A leucine on a surface helix marks this site on the target, a glutathione S-transferase domain-containing protein from Alphaproteobacteria. A 63-residue minibinder gathers hydrophobic side chains around it. All structures and binding outcomes here are computed, not measured.

Target sequence: MIYRVLGSDEWAEALATGHYAGAPHDIADGFIHFSTIDTLAETLALHYPKRGGLRLLHVPVAAVDDKLKWEPARGGTLFPHLYDQLSVEHVARVDDLKLDDNEVHILPEDLRPDHMRRG

Starting binder: MSLSFFSPAARRLLRFRREVFRGMKAKGFPPKEFVKVYDIFQPYSEEEVRRHPEMRALRAYLA

Backbone model:
């Protein structure tokens, strides 16, 4: 599963047209930037600090793997880059990203770090 | 561009939502209405859709 953060208005336009072309920086780079579960919290902190009106898209890798490349980025870690528009039909789940009292985004419980030893 | 990743239940939901959106697009609904419908359908099963009167009315209107 890979993850994309976008504005609610961007998501509304994508639903109406059937596709998401990316934000201006994705268009400039030539691919849509995605996050992994391990990089999502950092993406929110670095690129969306204190921003409301955000949606989190869950995209199965298998739905987009024909145009997906894993390329080195920040810190030398491989990041998923989509060399196509994102079809809204390839989005498996959408969450509303709310801010807590400290203006930090609240991740869905199933995406939060497991602080207990895995059984 | 296959939907084979999705379960049979998820594929039925996707097909149903596709038909709803096709009807909304044909009737010129604004983008915000697509979000409202998407949020109502998202994470619902067929049983949950039957429980929501607004979804039954929308299905009938777009049929």
């Amino acid at each position: 599963m890979i993850y994309r953060v976008l504005g609610s208005d961007e998501w509304a336009e994508a639903l109406a047209t059937g596709h998401y072309a990316g934000a201006p920086h994705d268009i400039a780079d030539g691919f849509i930037h995605f996050s992994t579960i391990d990089t999502l919290a950092e993406t929110l902190a670095l690129h969306y600090p204190k921003r409301g009106g955000l949606r989190l898209l869950h995209v199965p890798v298998a739905a987009v793997d024909d145009k997906l490349k894993w390329e080195p980025a920040r810190g030398g870690t491989l990041f998923p880059h989509l060399y196509d528009q994102l079809s809204v039909e390839h989005v498996a789940r959408v969450d509303d990203l709310k801010l807590d009292d400290n203006e930090v985004h609240i991740l869905p419980e199933d995406l939060r770090p497991d602080h207990m030893r895995r059984g | 561009m296959s939907l084979s990743f999705f379960s049979p239940a998820a594929r039925r939901l996707l097909r149903f939502r596709r038909e709803v959106f096709r009807g909304m697009k044909a009737k010129g609904f604004p983008p915000k209405e697509f979000v409202k419908v998407y949020d109502i359908f998202q994470p619902y099963s067929e049983e949950e859709v039957r429980r929501h009167p607004e979804m039954r009315a929308l299905r009938a209107y777009l049929a």

That leucine, target Leu15, meets binder Phe21 from helix 1 and Phe34, Val35 and Tyr38 from helix 2. Binder Arg18 and Asp39 form salt bridges with target Glu89 and Arg55, respectively. Each mutant is made from, and compared with, the current lead, initially the starting binder.

## Mutant 1

Y38F is computed to be strongly unfavorable. Binder Tyr38 lies against target Trp11, Leu15 and Val94, whereas the mutant cannot be placed reliably. Removing a hydroxyl seems harmless beside such nonpolar partners, and the contacts do not explain the loss.

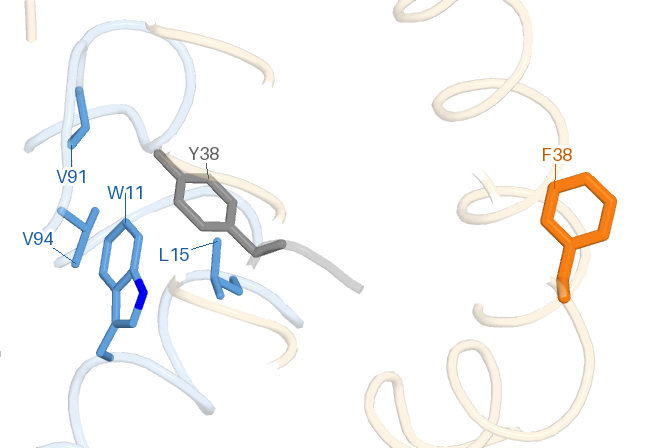
Y38F overlaid on the earlier pose near target Trp11, Leu15 and Val94, with the old side chain gray, the new one orange and target residues blue. Throughout, dashed lines are the polar contacts of just the one model drawn; the text goes by what most predictions agree on, which may be fewer bonds.

## Mutant 2

With L3Y+P31Y+V35M, predicted affinity falls sharply. Binder Pro31 rests on target Ala12, Glu13 and Ala16, Val35 on Ala12 and Leu15, and loop residue Leu3 only grazes Glu89 and His90. No dependable binding mode emerges. Larger side chains may crowd the target's alanines, though no substitution can be singled out.

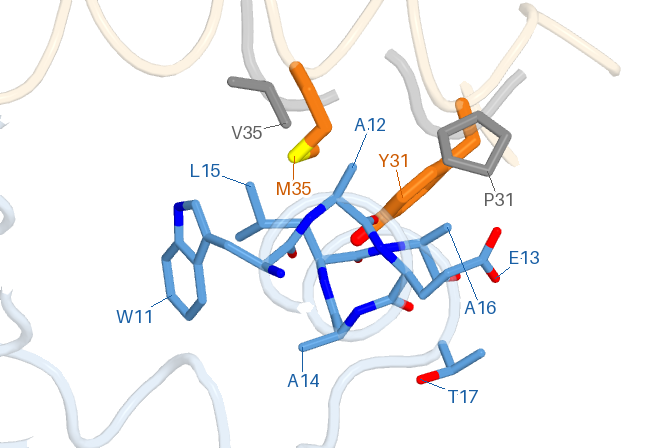
P31Y and V35M overlaid on the earlier pose, beside target Ala12, Glu13, Leu15 and Ala16.

## Mutant 3

F5Y+K32L+F34W is predicted to destabilize the complex greatly. In the current lead, Phe5 touches target Pro60, Lys32 brushes Ala12, and Phe34 covers Leu15 and Ala16. The mutant's placement is uncertain. Tryptophan may be too bulky here, but it is not tested separately.

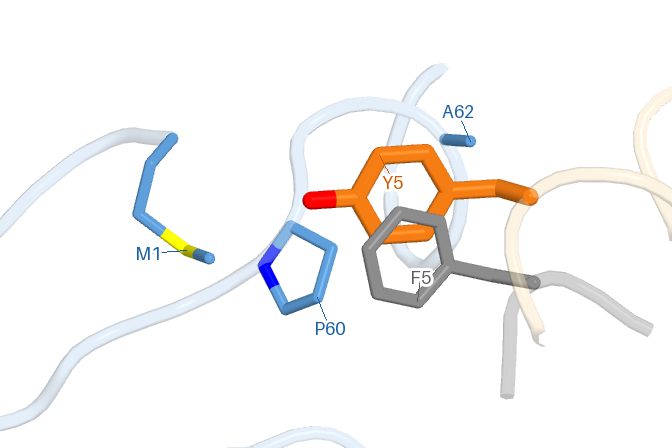
F5Y with target Met1, Pro60 and Ala62.

## Mutant 4

For K25H, the predicted effect is strongly negative. Binder Lys25, in helix 1, only just reaches target Ala16 and Thr17, yet the shorter, mostly neutral histidine leaves no convincing complex. So marginal a contact does not account for the result.

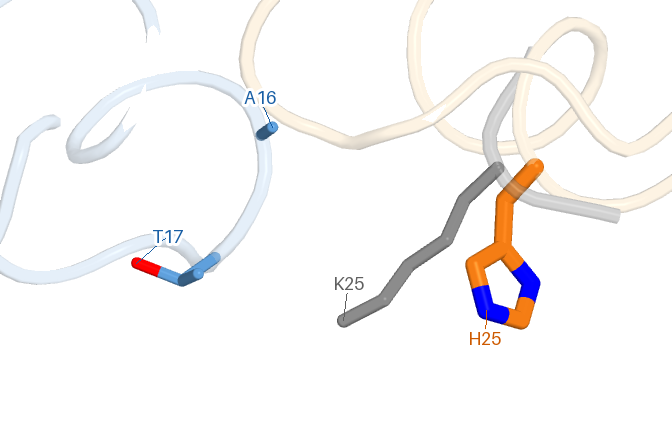
K25H overlaid on the earlier pose, near target Ala16 and Thr17.

## Mutant 5

F5Y alone is computed to be favorable. In the binder's N-terminal loop, phenylalanine contacts target Pro60; tyrosine keeps that contact and adds Met1 and Ala92, plausibly because the hydroxyl extends its reach. This suggests that the loss in mutant 3 involves K32L, F34W or both. The F5Y mutant becomes the current lead.

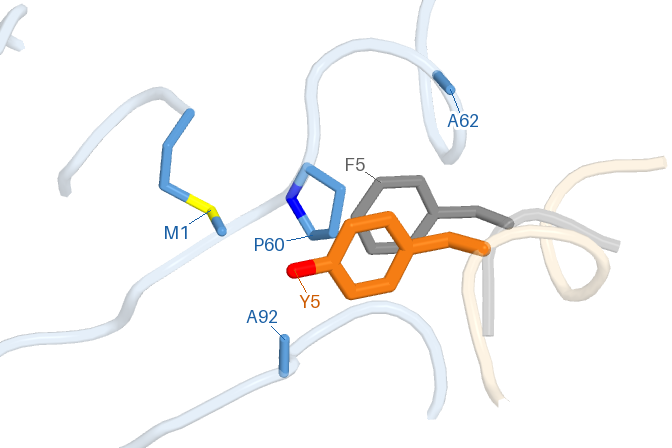
F5Y with target Met1, Pro60, Ala62 and Ala92.

## Mutant 6

With V35L, predicted affinity falls steeply. Binder Val35 sits against target Ala12 and Leu15, and the leucine version has no trustworthy pose. Leucine is also nonpolar but longer, and this lead may not accommodate its shape.

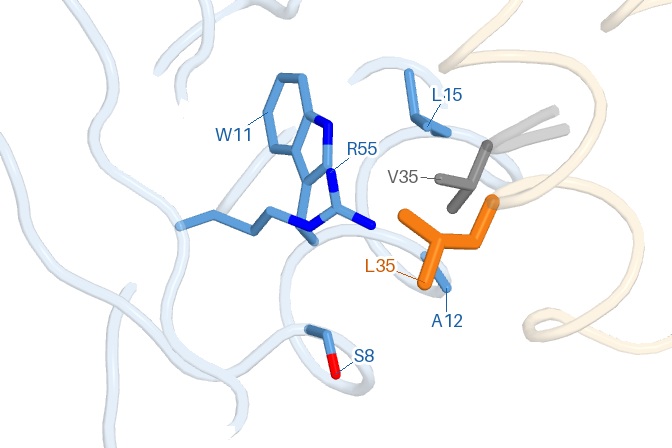
V35L among target Ser8, Trp11, Ala12, Leu15 and Arg55.

## Mutant 7

The predicted effect of V35L+Y38F+S45P is heavily negative. Binder Val35 and Tyr38 both touch target Leu15, while Ser45 lies in a loop with no lasting target contact. The binding mode is unresolved, so altered packing cannot be separated from proline's restriction of the backbone.

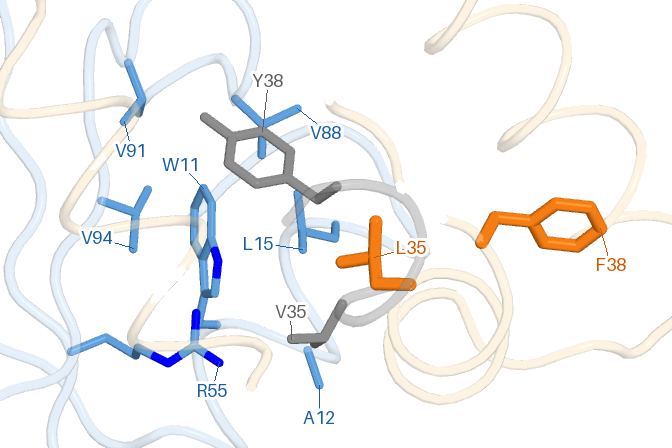
Y38F and V35L overlaid on the earlier pose, with target Trp11, Ala12, Leu15 and Val94.

## Mutant 8

V35L+Y38F+Y44F is computed to be highly unfavorable. The same substitutions around target Leu15 now accompany removal of a hydroxyl from binder Tyr44, a loop residue without a consistent target partner. Again no reliable complex forms, which casts suspicion on the shared pair without proving it responsible.

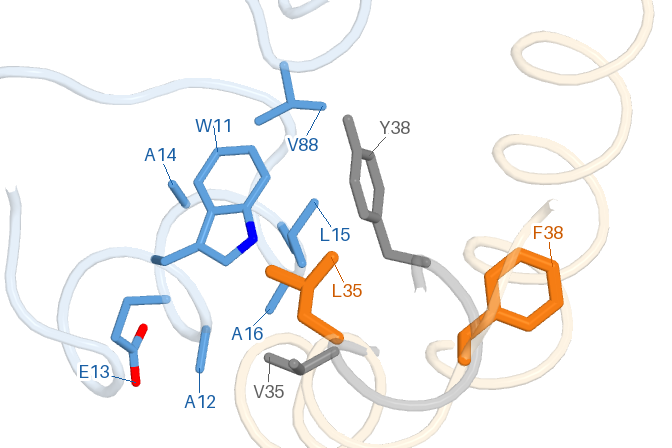
V35L and Y38F overlaid on the earlier pose, with target Trp11, Ala12, Leu15 and Ala16.

## Mutant 9

Y38F, now alongside binder Tyr5, is predicted to destabilize the complex severely. The packing of Tyr38 against target Trp11, Leu15 and Val94 again gives way to an uncertain pose. The improved loop evidently does not make this hydroxyl dispensable.

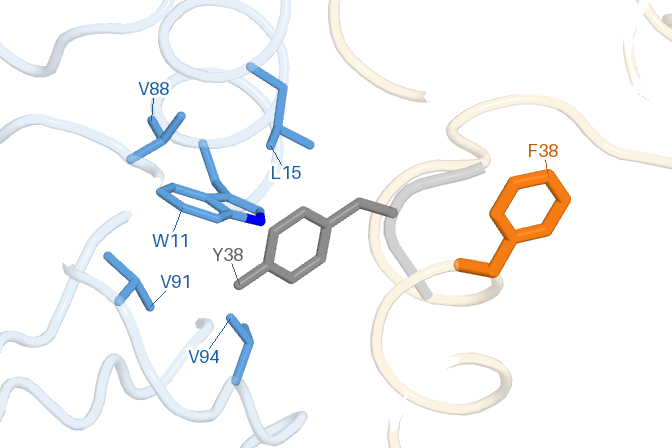
Y38F with target Trp11, Leu15, Val88, Val91 and Val94.

## Mutant 10

With L3H+P31L+Q42M, predicted affinity falls a long way. Binder Gln42 hydrogen-bonds to the backbone of target Val94, a role methionine is ill suited to fill. Leucine adds bulk where Pro31 meets the target helix, while Leu3 is peripheral. The mutant has no clear placement, and any of these substitutions could contribute.

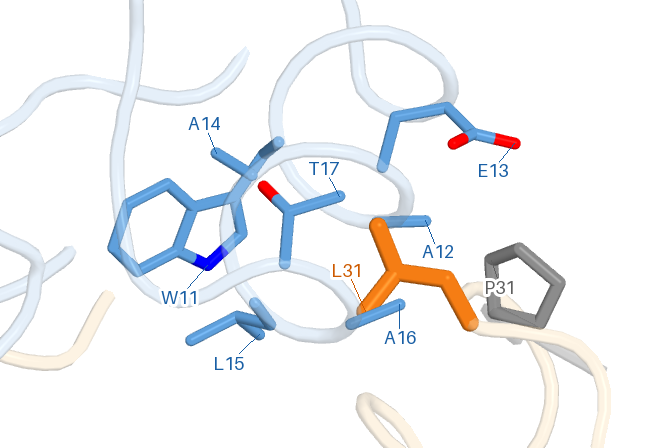
P31L overlaid on the earlier pose, beside target Ala12, Glu13 and Ala16.

## Mutant 11

With F16L+Y38F+R59L, predicted affinity rises sharply. Binder Phe38 meets target Trp11, Leu15 and Val94 just as tyrosine does, and binder Phe21 regains the Leu15 contact seen in the starting design. Positions 16 and 59, in binder helices 1 and 4, make no sustained target contact before or after.

Since Y38F alone is unfavorable in the same lead, one or both leucines appear to change its setting, perhaps by adjusting how the binder's helices fit together. All three substitutions carry forward in the current lead.

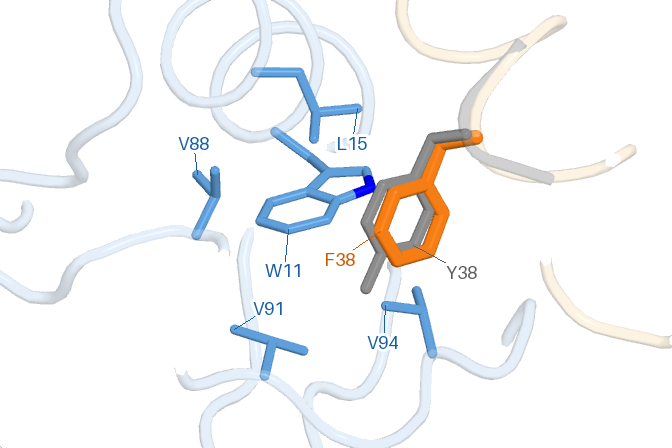
Y38F beside target Trp11, Leu15, Val88, Val91 and Val94.

## Mutant 12

F6H+P31N+F38I has a large negative predicted effect. Binder Phe6 leans on target Ala92, Pro31 on the target helix, and Phe38 on Trp11, Leu15 and Val94. The mutant cannot be positioned with confidence. Added polarity at 6 and 31, or loss of the broad ring at 38, could weaken this packing.

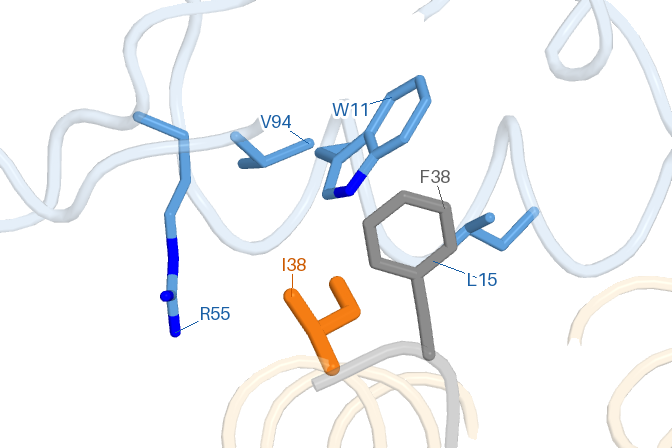
F38I with target Trp11, Leu15, Arg55 and Val94.

## Mutant 13

V35L+P43K+Y44F is predicted to stabilize the complex. Binder Leu35 retains valine's contacts with target Ala12 and Leu15 and also reaches Arg55, while binder Leu14 gains contact with target Glu89. Positions 43 and 44 have no steady target partner in either version.

Replacing Pro43 may relax helix 2 enough to fit the longer leucine, but the substitutions inherited from mutant 11 could also explain the contrast with mutant 6. This mutant becomes the current lead.

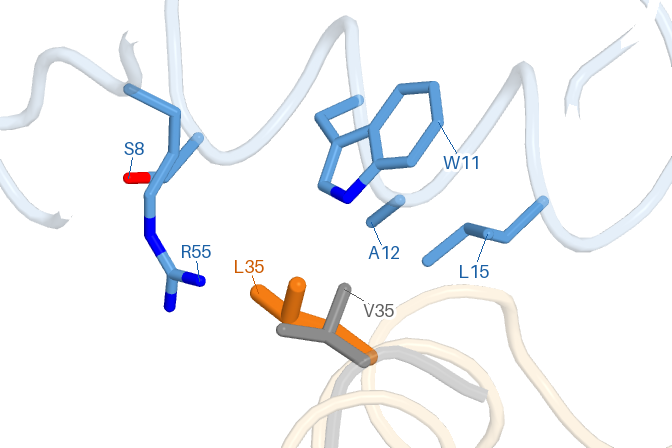
V35L with target Ser8, Trp11, Ala12, Leu15 and Arg55.

## Mutant 14

L14K+F34H+L35M is computed to be very unfavorable. Binder Lys14 trades packing against target Glu89 for a hydrogen bond to its backbone, and binder Tyr5 bonds to that backbone too. His34 still touches target Leu15 and Ala16, and Met35 adds Ser8 and Trp11 to leucine's partners.

The added contacts do not explain the decline. A polar histidine against target Leu15, or the cost of ordering flexible lysine and methionine, may outweigh them.

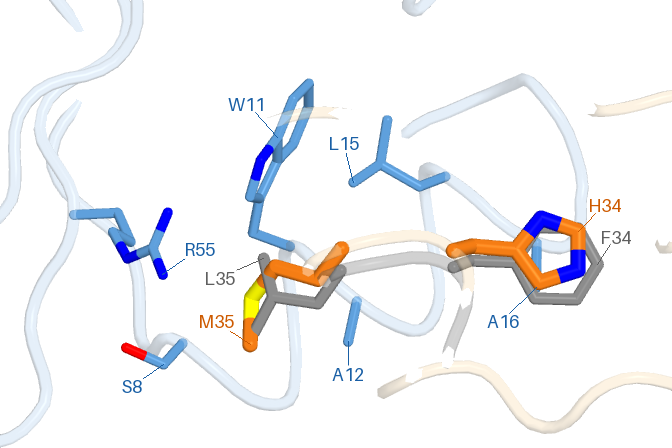
L35M and F34H with target Ser8, Trp11, Leu15 and Ala16.

## Mutant 15

K25I+F34D+F38Y is predicted to destabilize the complex greatly. Aspartate puts a charge where binder Phe34 covers target Leu15 and Ala16, probably a costly exchange. However, the mutant also replaces peripheral Lys25 and restores the hydroxyl at 38, and it yields no reliable pose, so the cause stays open.

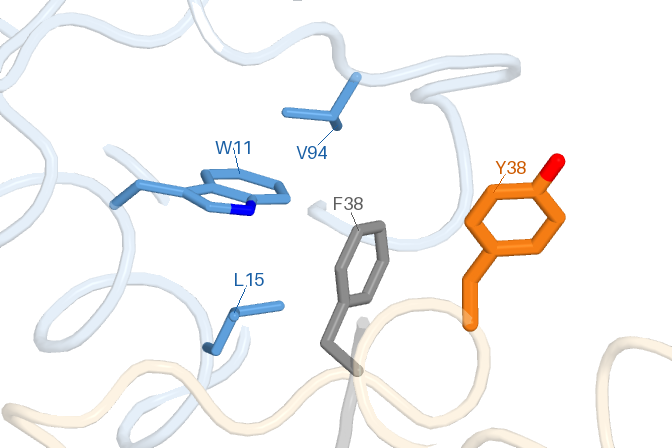
F38Y overlaid on the earlier pose, near target Trp11, Leu15 and Val94.

## Mutant 16

With R18N+P31K+F34I, predicted affinity falls steeply. Binder Asn18 touches target Glu89 and hydrogen-bonds to its backbone, but the salt bridge is gone. Lys31 keeps target Ala12 and Ala16 and forms a salt bridge with Glu13, while Ile34 holds Leu15 but loses Ala16.

The binder also shifts. Its Arg17 bonds to the backbone of target Val91, and Phe21 reaches Gly18 and Val88, but binder Leu14, Leu35 and Phe38 lose Glu89, Ala12 and Val94, respectively. The new interactions seem not to repay the disturbed packing.

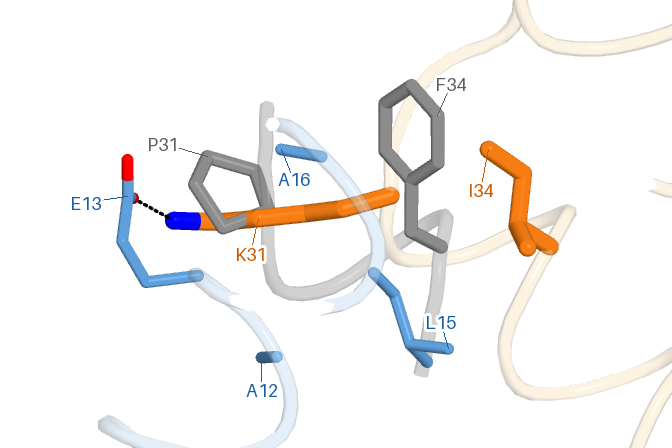
P31K and F34I with target Ala12, Glu13, Leu15 and Ala16.

## The resulting design

The best design is mutant 13, which carries F5Y+F16L+V35L+Y38F+P43K+Y44F+R59L. Its predicted affinity is far above the starting binder's, and its interface is modelled with confidence.

Final binder: MSLSYFSPAARRLLRLRREVFRGMKAKGFPPKEFLKVFDIFQKFSEEEVRRHPEMRALLAYLA

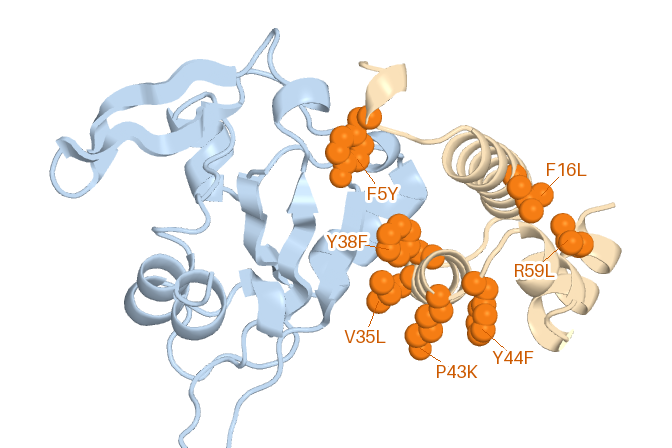
The whole final complex, with the target pale blue, the binder pale orange and side chains that differ from the start as orange spheres.

The predictions favor a hydrophobic cover for target Leu15, built from binder Phe21, Phe34, Leu35 and Phe38, with compact Pro31 against the same helix. Leu35 and Phe38 are favorable only in company with substitutions away from the interface, so they are best kept with those partners.

Around this core, the predictions favor tyrosine at binder position 5, spanning target Met1, Pro60 and Ala92. The best model also retains nonpolar Phe6 and Leu14, the salt bridges from Arg18 and Asp39 to target Glu89 and Arg55, and the Gln42 hydrogen bond to Val94, though none is tested alone.

On the evidence of combined substitutions, the predictions argue against polar, charged or reshaped side chains at binder position 34, replacing Pro31, methionine at 35, and losing the aromatic ring at 38. Histidine at 25 is computed to be unfavorable by itself, so Lys25 is worth keeping despite its faint contact.